# A minibinder for an endospore appendage protein

A glutamate stands out at this site, a negative charge in a loop otherwise rich in proline and alanine. It belongs to the target, the endospore appendages core domain-containing protein of Marininema mesophilum, whose sequence here may cover just one domain.

Target sequence: MSCCSSRATCPDPTRFQEEICGNFSTDLGTDNTVWKSYTSSGSTPGPFYVMTLNVYADTTSFPVVVEVVTPAGLIILTPPASEIAAGTTKSFTLLSVNAVNIHAIAGGQRITGKYSITLYRNIF

Starting minibinder, 68 residues in three helices: SYRERIEREARRLAREALGDPDDPDYQATMAEIDAARQVKDDAAGTYALMEIFHRWQAVVAEKARRRQ

Predicted starting complex, target first:
Amino acid sequence: MSCCSSRATCPDPTRFQEEICGNFSTDLGTDNTVWKSYTSSGSTPGPFYVMTLNVYADTTSFPVVVEVVTPAGLIILTPPASEIAAGTTKSFTLLSVNAVNIHAIAGGQRITGKYSITLYRNIF
Amino acid sequence: SYRERIEREARRLAREALGDPDDPDYQATMAEIDAARQVKDDAAGTYALMEIFHRWQAVVAEKARRRQ
């Protein structure tokens, strides 16, 4: 929403922040989408939409893979050798994310952990 | 499974990036994917497929961006 139409001072746009938290637990290789963008208006994520994604693997977890879906396609955030190891956290700052997937590498490799997502956009 | 999904995605990217089935690079890449699918150790096979996917994802993303 515009802050100032005619007068006085024009304050900075109000930043909108939304937090989403959850956990994951899976031991067989199925897709695990933990967040998906949906709008009834058909709005697309754009330069006004920034995500901070934190993913923590529990100390008993197998290595964790994190992927995101963007308008440009699937992006693996943790390519080989960069998986999230047990007891560690990786953080990502991302643009235009439509979905977040958190997966095990292989069947029988149980992953458990927690994630947090912070969404930032300007309200004009 | 994730391995099945990443195999499917790697083949899609290779087709998109290379285009021509008669291209030796296309044929070599498909053979590489076939070999990765045959790896008995599930984790090793998955890693091999992720490497192939990672190699081509930037090429395909660039092509998609240019088509917009």
């Amino acid at each position: 929403m515009s802050c100032c139409s005619s007068r006085a001072t024009c304050p900075d746009p109000t930043r909108f922040q939304e937090e989403i938290c959850g956990n994951f637990s899976t031991d067989l290789g199925t897709d695990n989408t933990v967040w998906k963008s949906y709008t009834s208006s058909g709005s697309t994520p754009g330069p006004f939409y920034v995500m901070t994604l934190n993913v923590y693997a529990d100390t008993t977890s197998f290595p964790v893979v994190v992927e995101v879906v963007t308008p440009a396609g699937l992006i693996i955030l943790t390519p080989p050798a960069s998986e999230i190891a047990a007891g560690t956290t990786k953080s990502f700052t991302l643009l235009s994310v439509n979905a977040v997937n958190i997966h095990a590498i292989a069947g029988g490799q149980r992953i458990t952990g927690k994630y947090s997502i912070t969404l930032y956009r300007n309200i004009f | 499974s994730y391995r099945e999904r990443i195999e499917r995605e790697a083949r899609r990217l290779a087709r998109e990036a290379l285009g021509d089935p008669d291209d030796p690079d296309y044929q070599a890449t498909m053979a590489e994917i076939d070999a990765a699918r045959q790896v008995k150790d599930d984790a090793a096979g998955t890693y091999a497929l992720m490497e192939i996917f990672h190699r081509w994802q930037a090429v395909v993303a660039e092509k998609a961006r240019r088509r917009q």

All structures here are models, and every effect on binding is a prediction, not a measurement. Each mutant carries replacements in the binder and is compared with the current lead, initially the starting design.

## The third helix

The first mutant combines p.Gln57Val and p.Ala61Phe, and it ranks worse. Both make helix 3 more hydrophobic, but neither this mutant nor the start can be placed reliably on the target, so contacts offer no explanation.

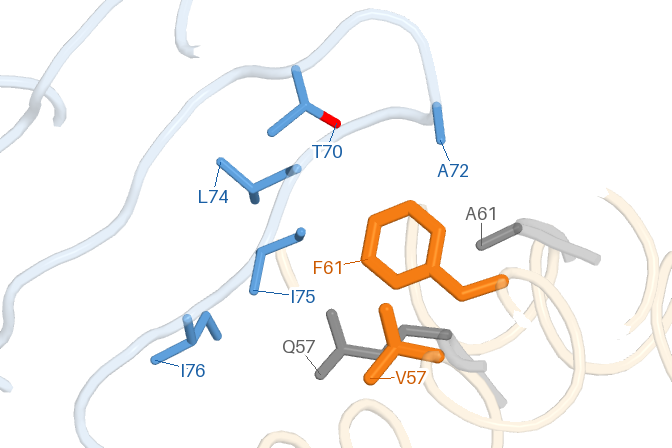
Binder replacements p.Gln57Val and p.Ala61Phe with target Leu74, Ile75 and Ile76, showing old side chains in gray, new ones in orange and target residues in blue. Throughout, dashed lines are the polar contacts of just the one model drawn; the text counts only contacts that most of the models share.

With p.Asp42Ala, predicted binding is weaker. A negative charge leaves helix 3, but the placement remains uncertain and the cause is unclear.

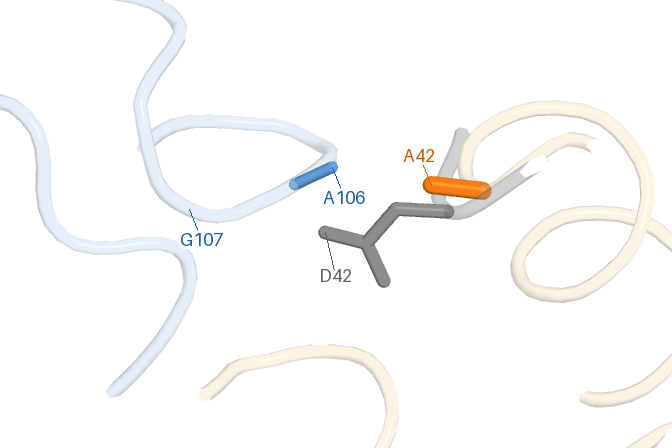
Binder p.Asp42Ala with target Ala106 and Gly107.

The pair p.Thr46Gly and p.Phe53Glu ranks lower. Glycine tends to loosen a helix, and glutamate puts a charge in place of an aromatic ring. Either could matter, but there is still no dependable pose to interpret. The start remains the current lead.

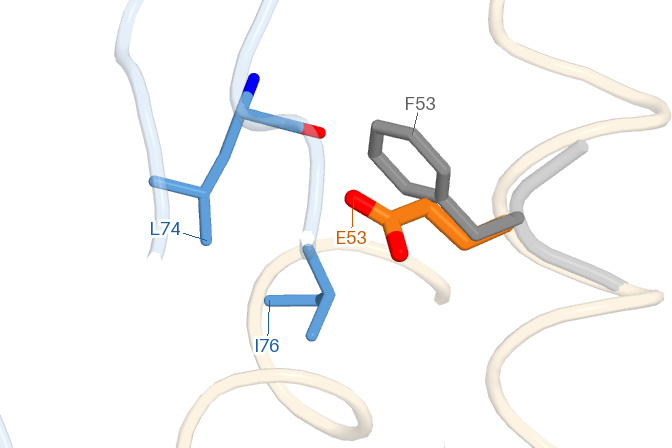
Binder p.Phe53Glu with target Leu74 and Ile76, the old binder laid onto the new pose.

The replacement p.Tyr47Arg ranks far better and gives the new lead. A well-defined pose emerges, in which binder Arg47 forms a salt bridge with target Glu83 and lies against target Pro80 and Ile105. Arginine plausibly suits this spot because its long stem can cover nonpolar surface while its positive tip reaches the carboxylate. Tyrosine has no such charge.

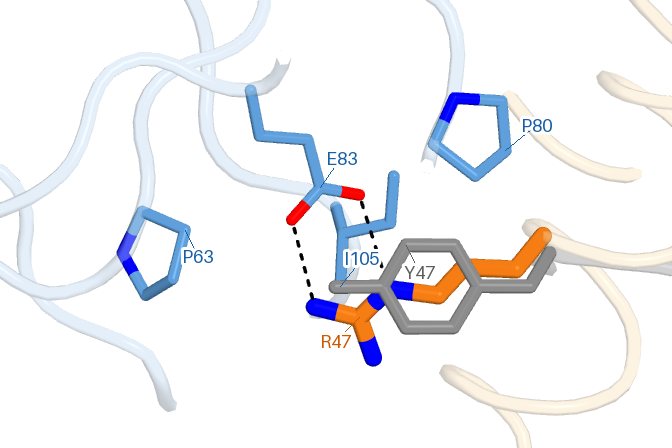
Binder p.Tyr47Arg with target Pro63, Pro80, Glu83 and Ile105.

## The first and third helices across the site

Together, p.Arg5Lys and p.Arg47Trp rank far worse. In the current lead, Arg5 of helix 1 forms salt bridges with target Asp31 and Glu67, while Arg47 pairs with target Glu83. The mutant has no settled pose. Lysine keeps its charge and tryptophan has none, which casts suspicion on position 47, although the two effects are not separated.

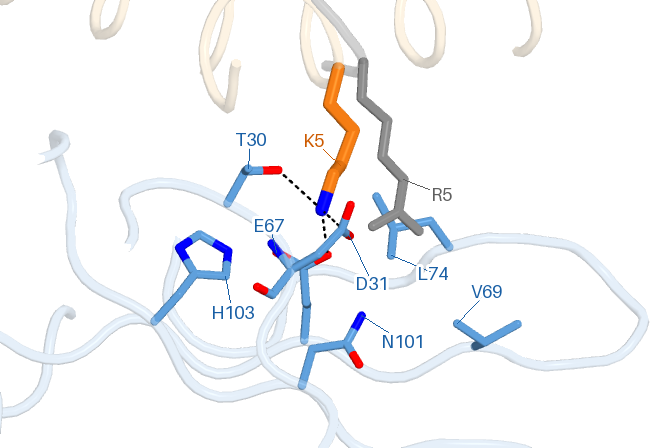
Binder p.Arg5Lys with target Asp31, Glu67 and His103.

A mutant with p.Asp42Ile and p.Glu51Val is computed to be unfavorable. Binder position 42 still rests on target Ala106, and position 51 on target Pro80. Trading these helix 3 acids for hydrophobic residues brings no new partners, and the contacts leave the decline unexplained.

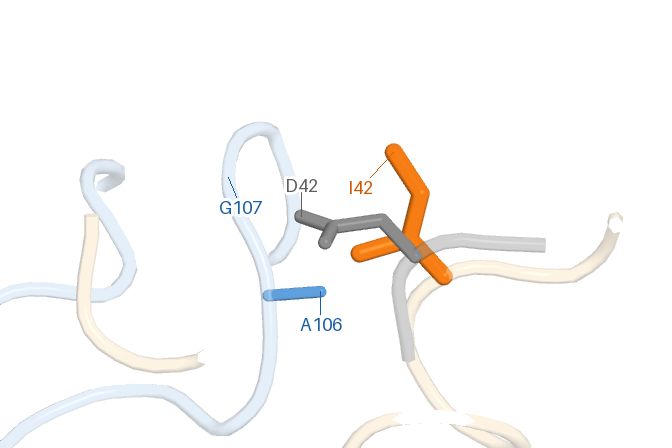
Binder p.Asp42Ile with target Ala106 and Gly107.

Predicted binding is much weaker with p.Tyr2His and p.Asp42Asn. In the current lead, Tyr2 of helix 1 hydrogen-bonds to target Glu67 and lies against target His103, while Asp42 meets target Ala106. The mutant's placement is unreliable. Histidine may lack tyrosine's reach, but the lost charge at position 42 could also contribute.

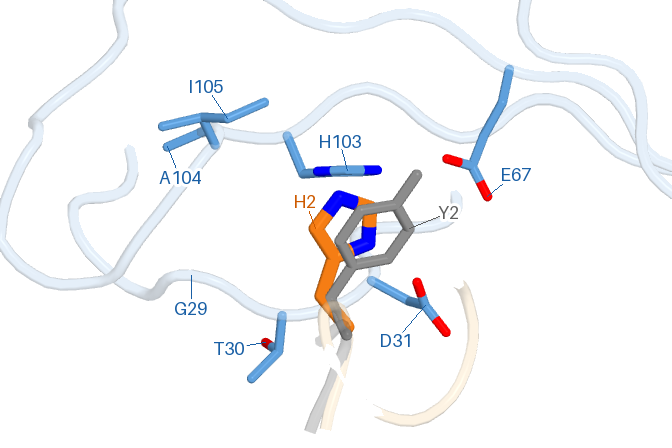
Binder p.Tyr2His with target Glu67 and His103, the mutant laid onto the earlier design's pose.

The combination of p.Arg5Met and p.Met50Leu ranks far lower. Methionine cannot reproduce the salt bridges of binder Arg5, and branched leucine may fit poorly where flexible Met50 nestles among target Val65, Ile76, Pro80 and Ile105. The pose becomes uncertain, and either replacement could be responsible.

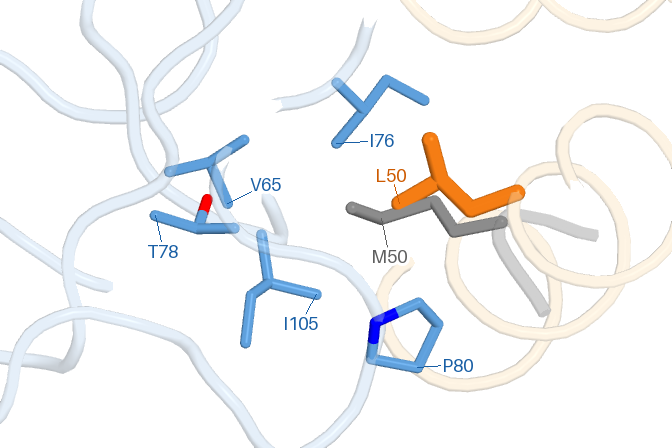
Binder p.Met50Leu with target Val65, Ile76, Pro80 and Ile105.

On its own, p.Glu9Pro is computed to be strongly unfavorable. Binder Glu9 only grazes target Leu74, and Pro9 makes no lasting contact. The salt bridge between binder Arg5 and target Glu67 also disappears, suggesting that proline distorts helix 1 and displaces its other side chains.

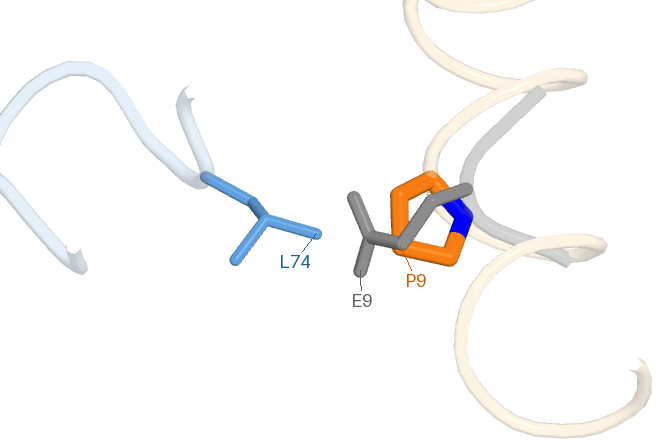
Binder p.Glu9Pro with target Leu74.

The p.Gln57Tyr mutant is expected to be a much weaker binder. Gln57, in helix 3, hydrogen-bonds to the backbone of target Leu74 and rests against target Ile75. With tyrosine, no trustworthy pose remains. A slim amide probably suits this exposed strand backbone better than a rigid ring. The current lead still carries only p.Tyr47Arg.

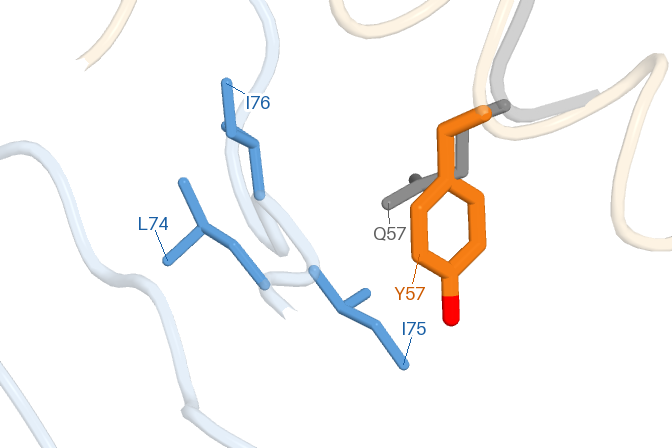
Binder p.Gln57Tyr with target Leu74, Ile75 and Ile76, the mutant laid onto the earlier design's pose.

## Around target Ile76 and the proline loop

With p.His54Ile, the design ranks better and becomes the current lead. His54 in helix 3 meets only target Pro79, whereas Ile54 also reaches target Ile76. An aliphatic side chain seems to match this nonpolar patch better than a polar ring. Elsewhere, binder Tyr2 gains contact with target Thr30, and binder Arg47 settles against target Glu83.

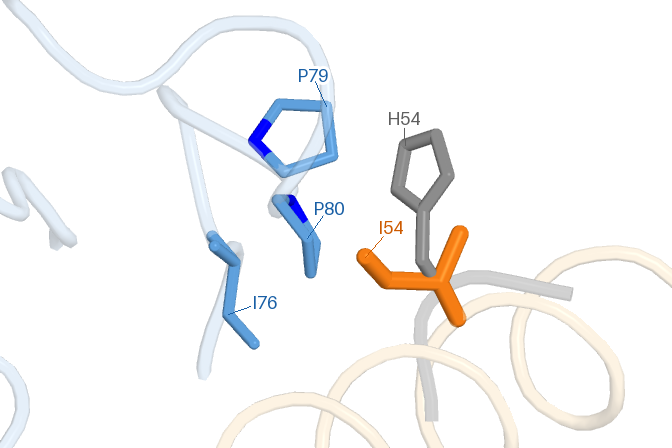
Binder p.His54Ile with target Ile76, Pro79 and Pro80.

The replacement p.Glu51Ser leaves predicted binding about the same and is not carried forward. Binder Glu51 leans on target Pro80, which the shorter serine only brushes. That contact, like the charge, appears to contribute little.

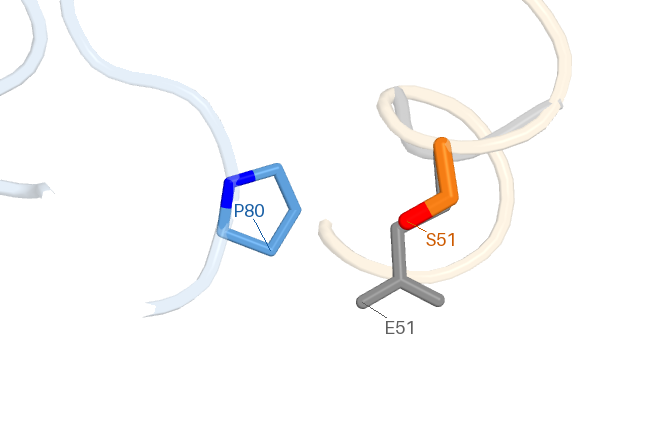
Binder p.Glu51Ser with target Pro80.

Combining p.Ile6Leu and p.Ala43Met gives a mutant that ranks far worse. Binder Ile6 lightly touches target Leu74 and Ile76, and Leu6 retains only the latter. Binder Ala43 skims target Ile105, Ala106 and Gln109, while Met43 presses against Ile105. Meanwhile, binder Met50 loses Ile105 and Arg47 fits less closely against target Glu83. The added bulk may crowd these neighbors, though position 6 could share the blame.

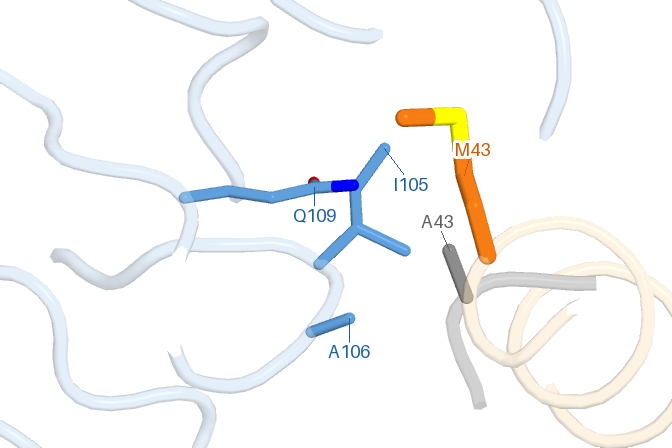
Binder p.Ala43Met with target Ile105, Ala106 and Gln109.

## From the binder's N-terminus to the target strands

The p.Tyr2Pro mutant ranks lower. Binder Tyr2 hydrogen-bonds to target Glu67 and, backbone to backbone, to target Gly29. Proline has neither a hydroxyl nor a backbone NH and loses both bonds, though it touches target Leu28, Gly29 and His103.

Contacts shift elsewhere too. Binder Ile6, Glu9 and Thr46 gain interactions, while Met50 loses target Val65 and Ile105 and Arg47 loosens against target Glu83. The gains apparently fail to offset the losses.

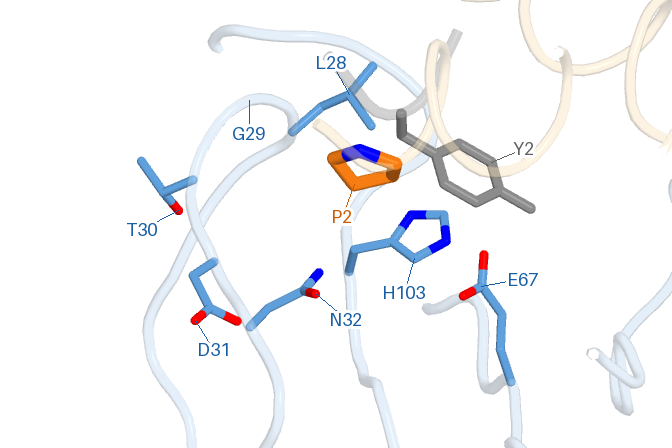
Binder p.Tyr2Pro with target Leu28, Gly29, Glu67 and His103.

Predicted binding is weaker with p.Ile54Ser. Serine makes only glancing contact with target Ile76 and Pro79, which isoleucine covers, and binder Gln57 loses its hydrogen bond to target Leu74. As with histidine, a polar residue seems a poorer match here.

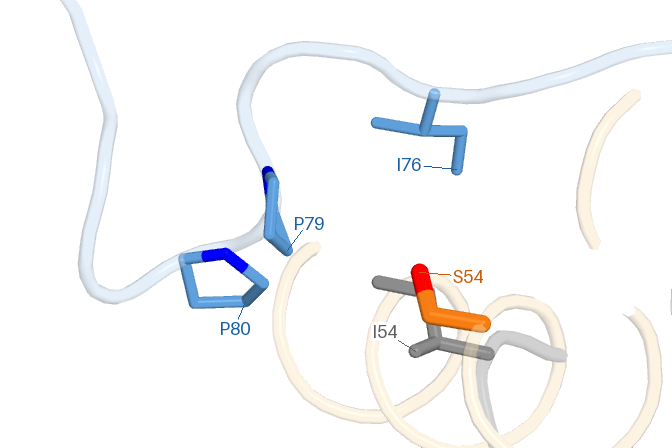
Binder p.Ile54Ser with target Ile76, Pro79 and Pro80.

The pair p.Ile6Val and p.Phe53Asp is computed to be very unfavorable. Binder Val6 has no steady contact with the target. Binder Phe53 spans target Leu74 and Ile76, but Asp53 keeps only Ile76, and the Gln57 hydrogen bond is lost. Placing a carboxylate against hydrophobic strand residues is a likely cost, although the smaller residue at position 6 may add to it.

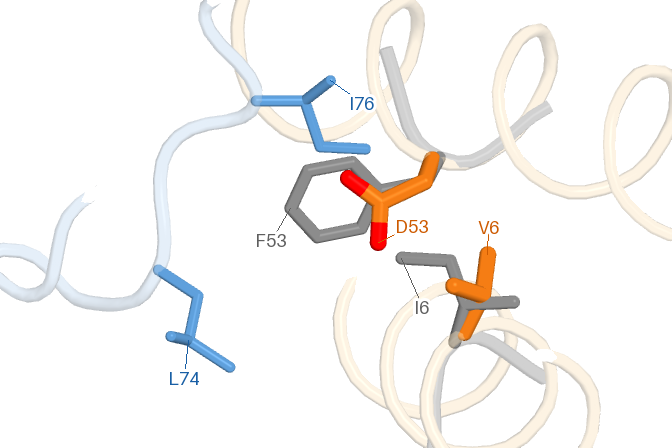
Binder p.Phe53Asp and p.Ile6Val with target Leu74 and Ile76.

With p.Ile54Leu, the ranking is essentially unchanged. Leucine covers target Ile76 and Pro79 as isoleucine does, though binder Met50 loses contact with target Val65. Hydrophobic bulk seems to matter more here than exact branching. The current lead keeps Ile54.

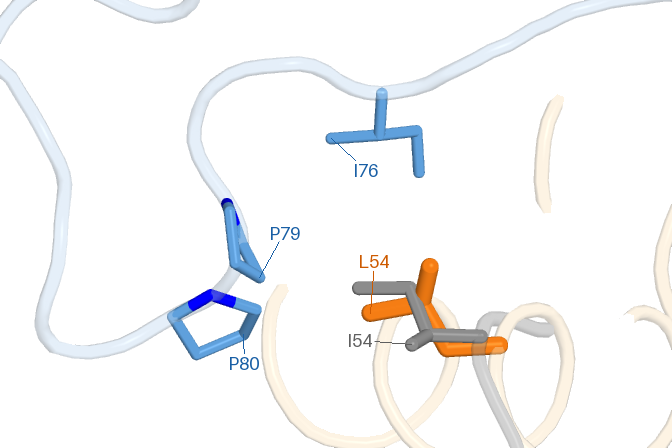
Binder p.Ile54Leu with target Ile76, Pro79 and Pro80.

## Behind the interface and beside target Glu83

The mutant carrying p.Ala10Ser and p.Thr29Met ranks far higher and takes over as the current lead. Neither binder position, in helices 1 and 2 respectively, touches the target consistently before or after. Yet helix 1 makes new contacts: Tyr2 with target Val65, Arg5 more closely with target Glu67, and Ile6 with target Ile76. Tyr2 gives up target Thr30, and Arg5 its salt bridge with target Asp31. A change within the bundle may reseat the helix, but the mechanism and each replacement's share are unresolved.

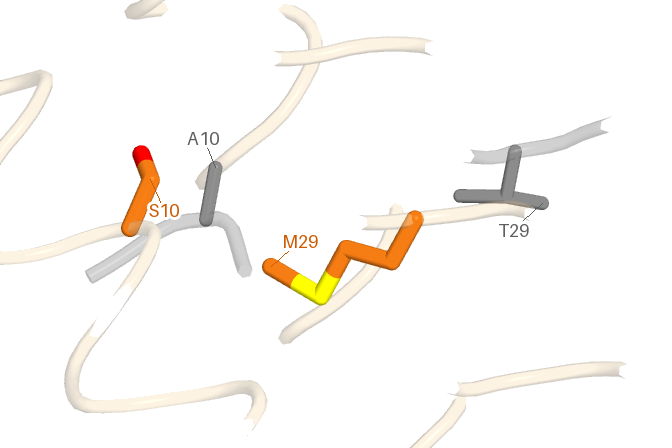
Binder p.Ala10Ser and p.Thr29Met, with no target residue close enough to be drawn.

With p.Arg47Asn, the design is expected to be a far weaker binder and is set aside. Asparagine keeps contact with target Pro80 but loses target Ile105 and the Glu83 salt bridge. Binder Arg5, Ile6 and Met50 also lose contacts, despite a new hydrogen bond from Asp42 to the target Gly107 backbone. Together with the aromatic variants, this suggests that position 47 needs positive charge as well as length.

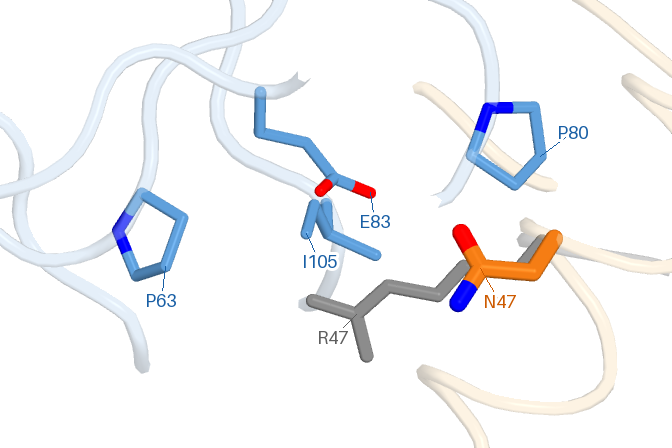
Binder p.Arg47Asn with target Pro80, Glu83 and Ile105.

## What the target favors

The best design carries p.Ala10Ser, p.Thr29Met, p.Tyr47Arg and p.His54Ile. It ranks far better than the start and has a confidently modeled interface.

Final sequence: SYRERIERESRRLAREALGDPDDPDYQAMMAEIDAARQVKDDAAGTRALMEIFIRWQAVVAEKARRRQ

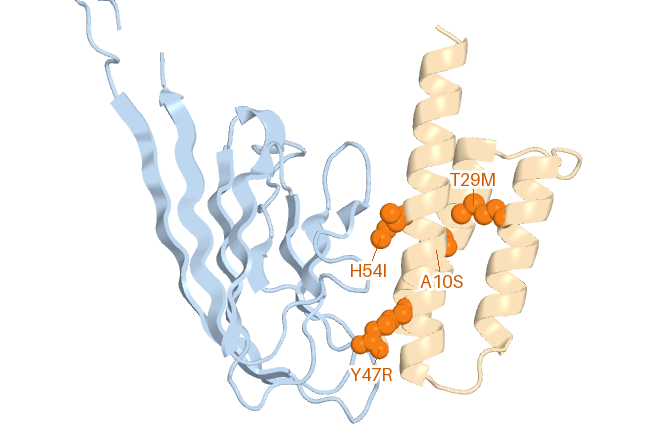
The whole final complex, with the target in pale blue, the binder in pale orange and side chains that differ from the start as orange spheres.

The predictions favor a hydrophobic center flanked by charge pairs and hydrogen bonds. On binder helix 3, they call for arginine at 47 to meet target Glu83, and isoleucine or leucine at 54 over target Ile76 and Pro79. Glutamine at 57 suits the target Leu74 backbone. Met50 and Phe53 cover the nonpolar center and look worth keeping, though they are changed only in pairs. Binder Thr46 hydrogen-bonds to the target Ile105 backbone, while position 51 tolerates serine.

On helix 1, the models favor Tyr2 and, less certainly, Arg5 facing target Glu67, with Ile6 against target Ile76. Ser10 and Met29 are favored as a pair despite lying outside the contact surface.

The predictions argue against proline at binder positions 2 and 9, short or aromatic uncharged residues at 47, polar residues at 54 and tyrosine at 57. Paired replacements also give reason for caution about an acid at 53 or extra bulk at 43.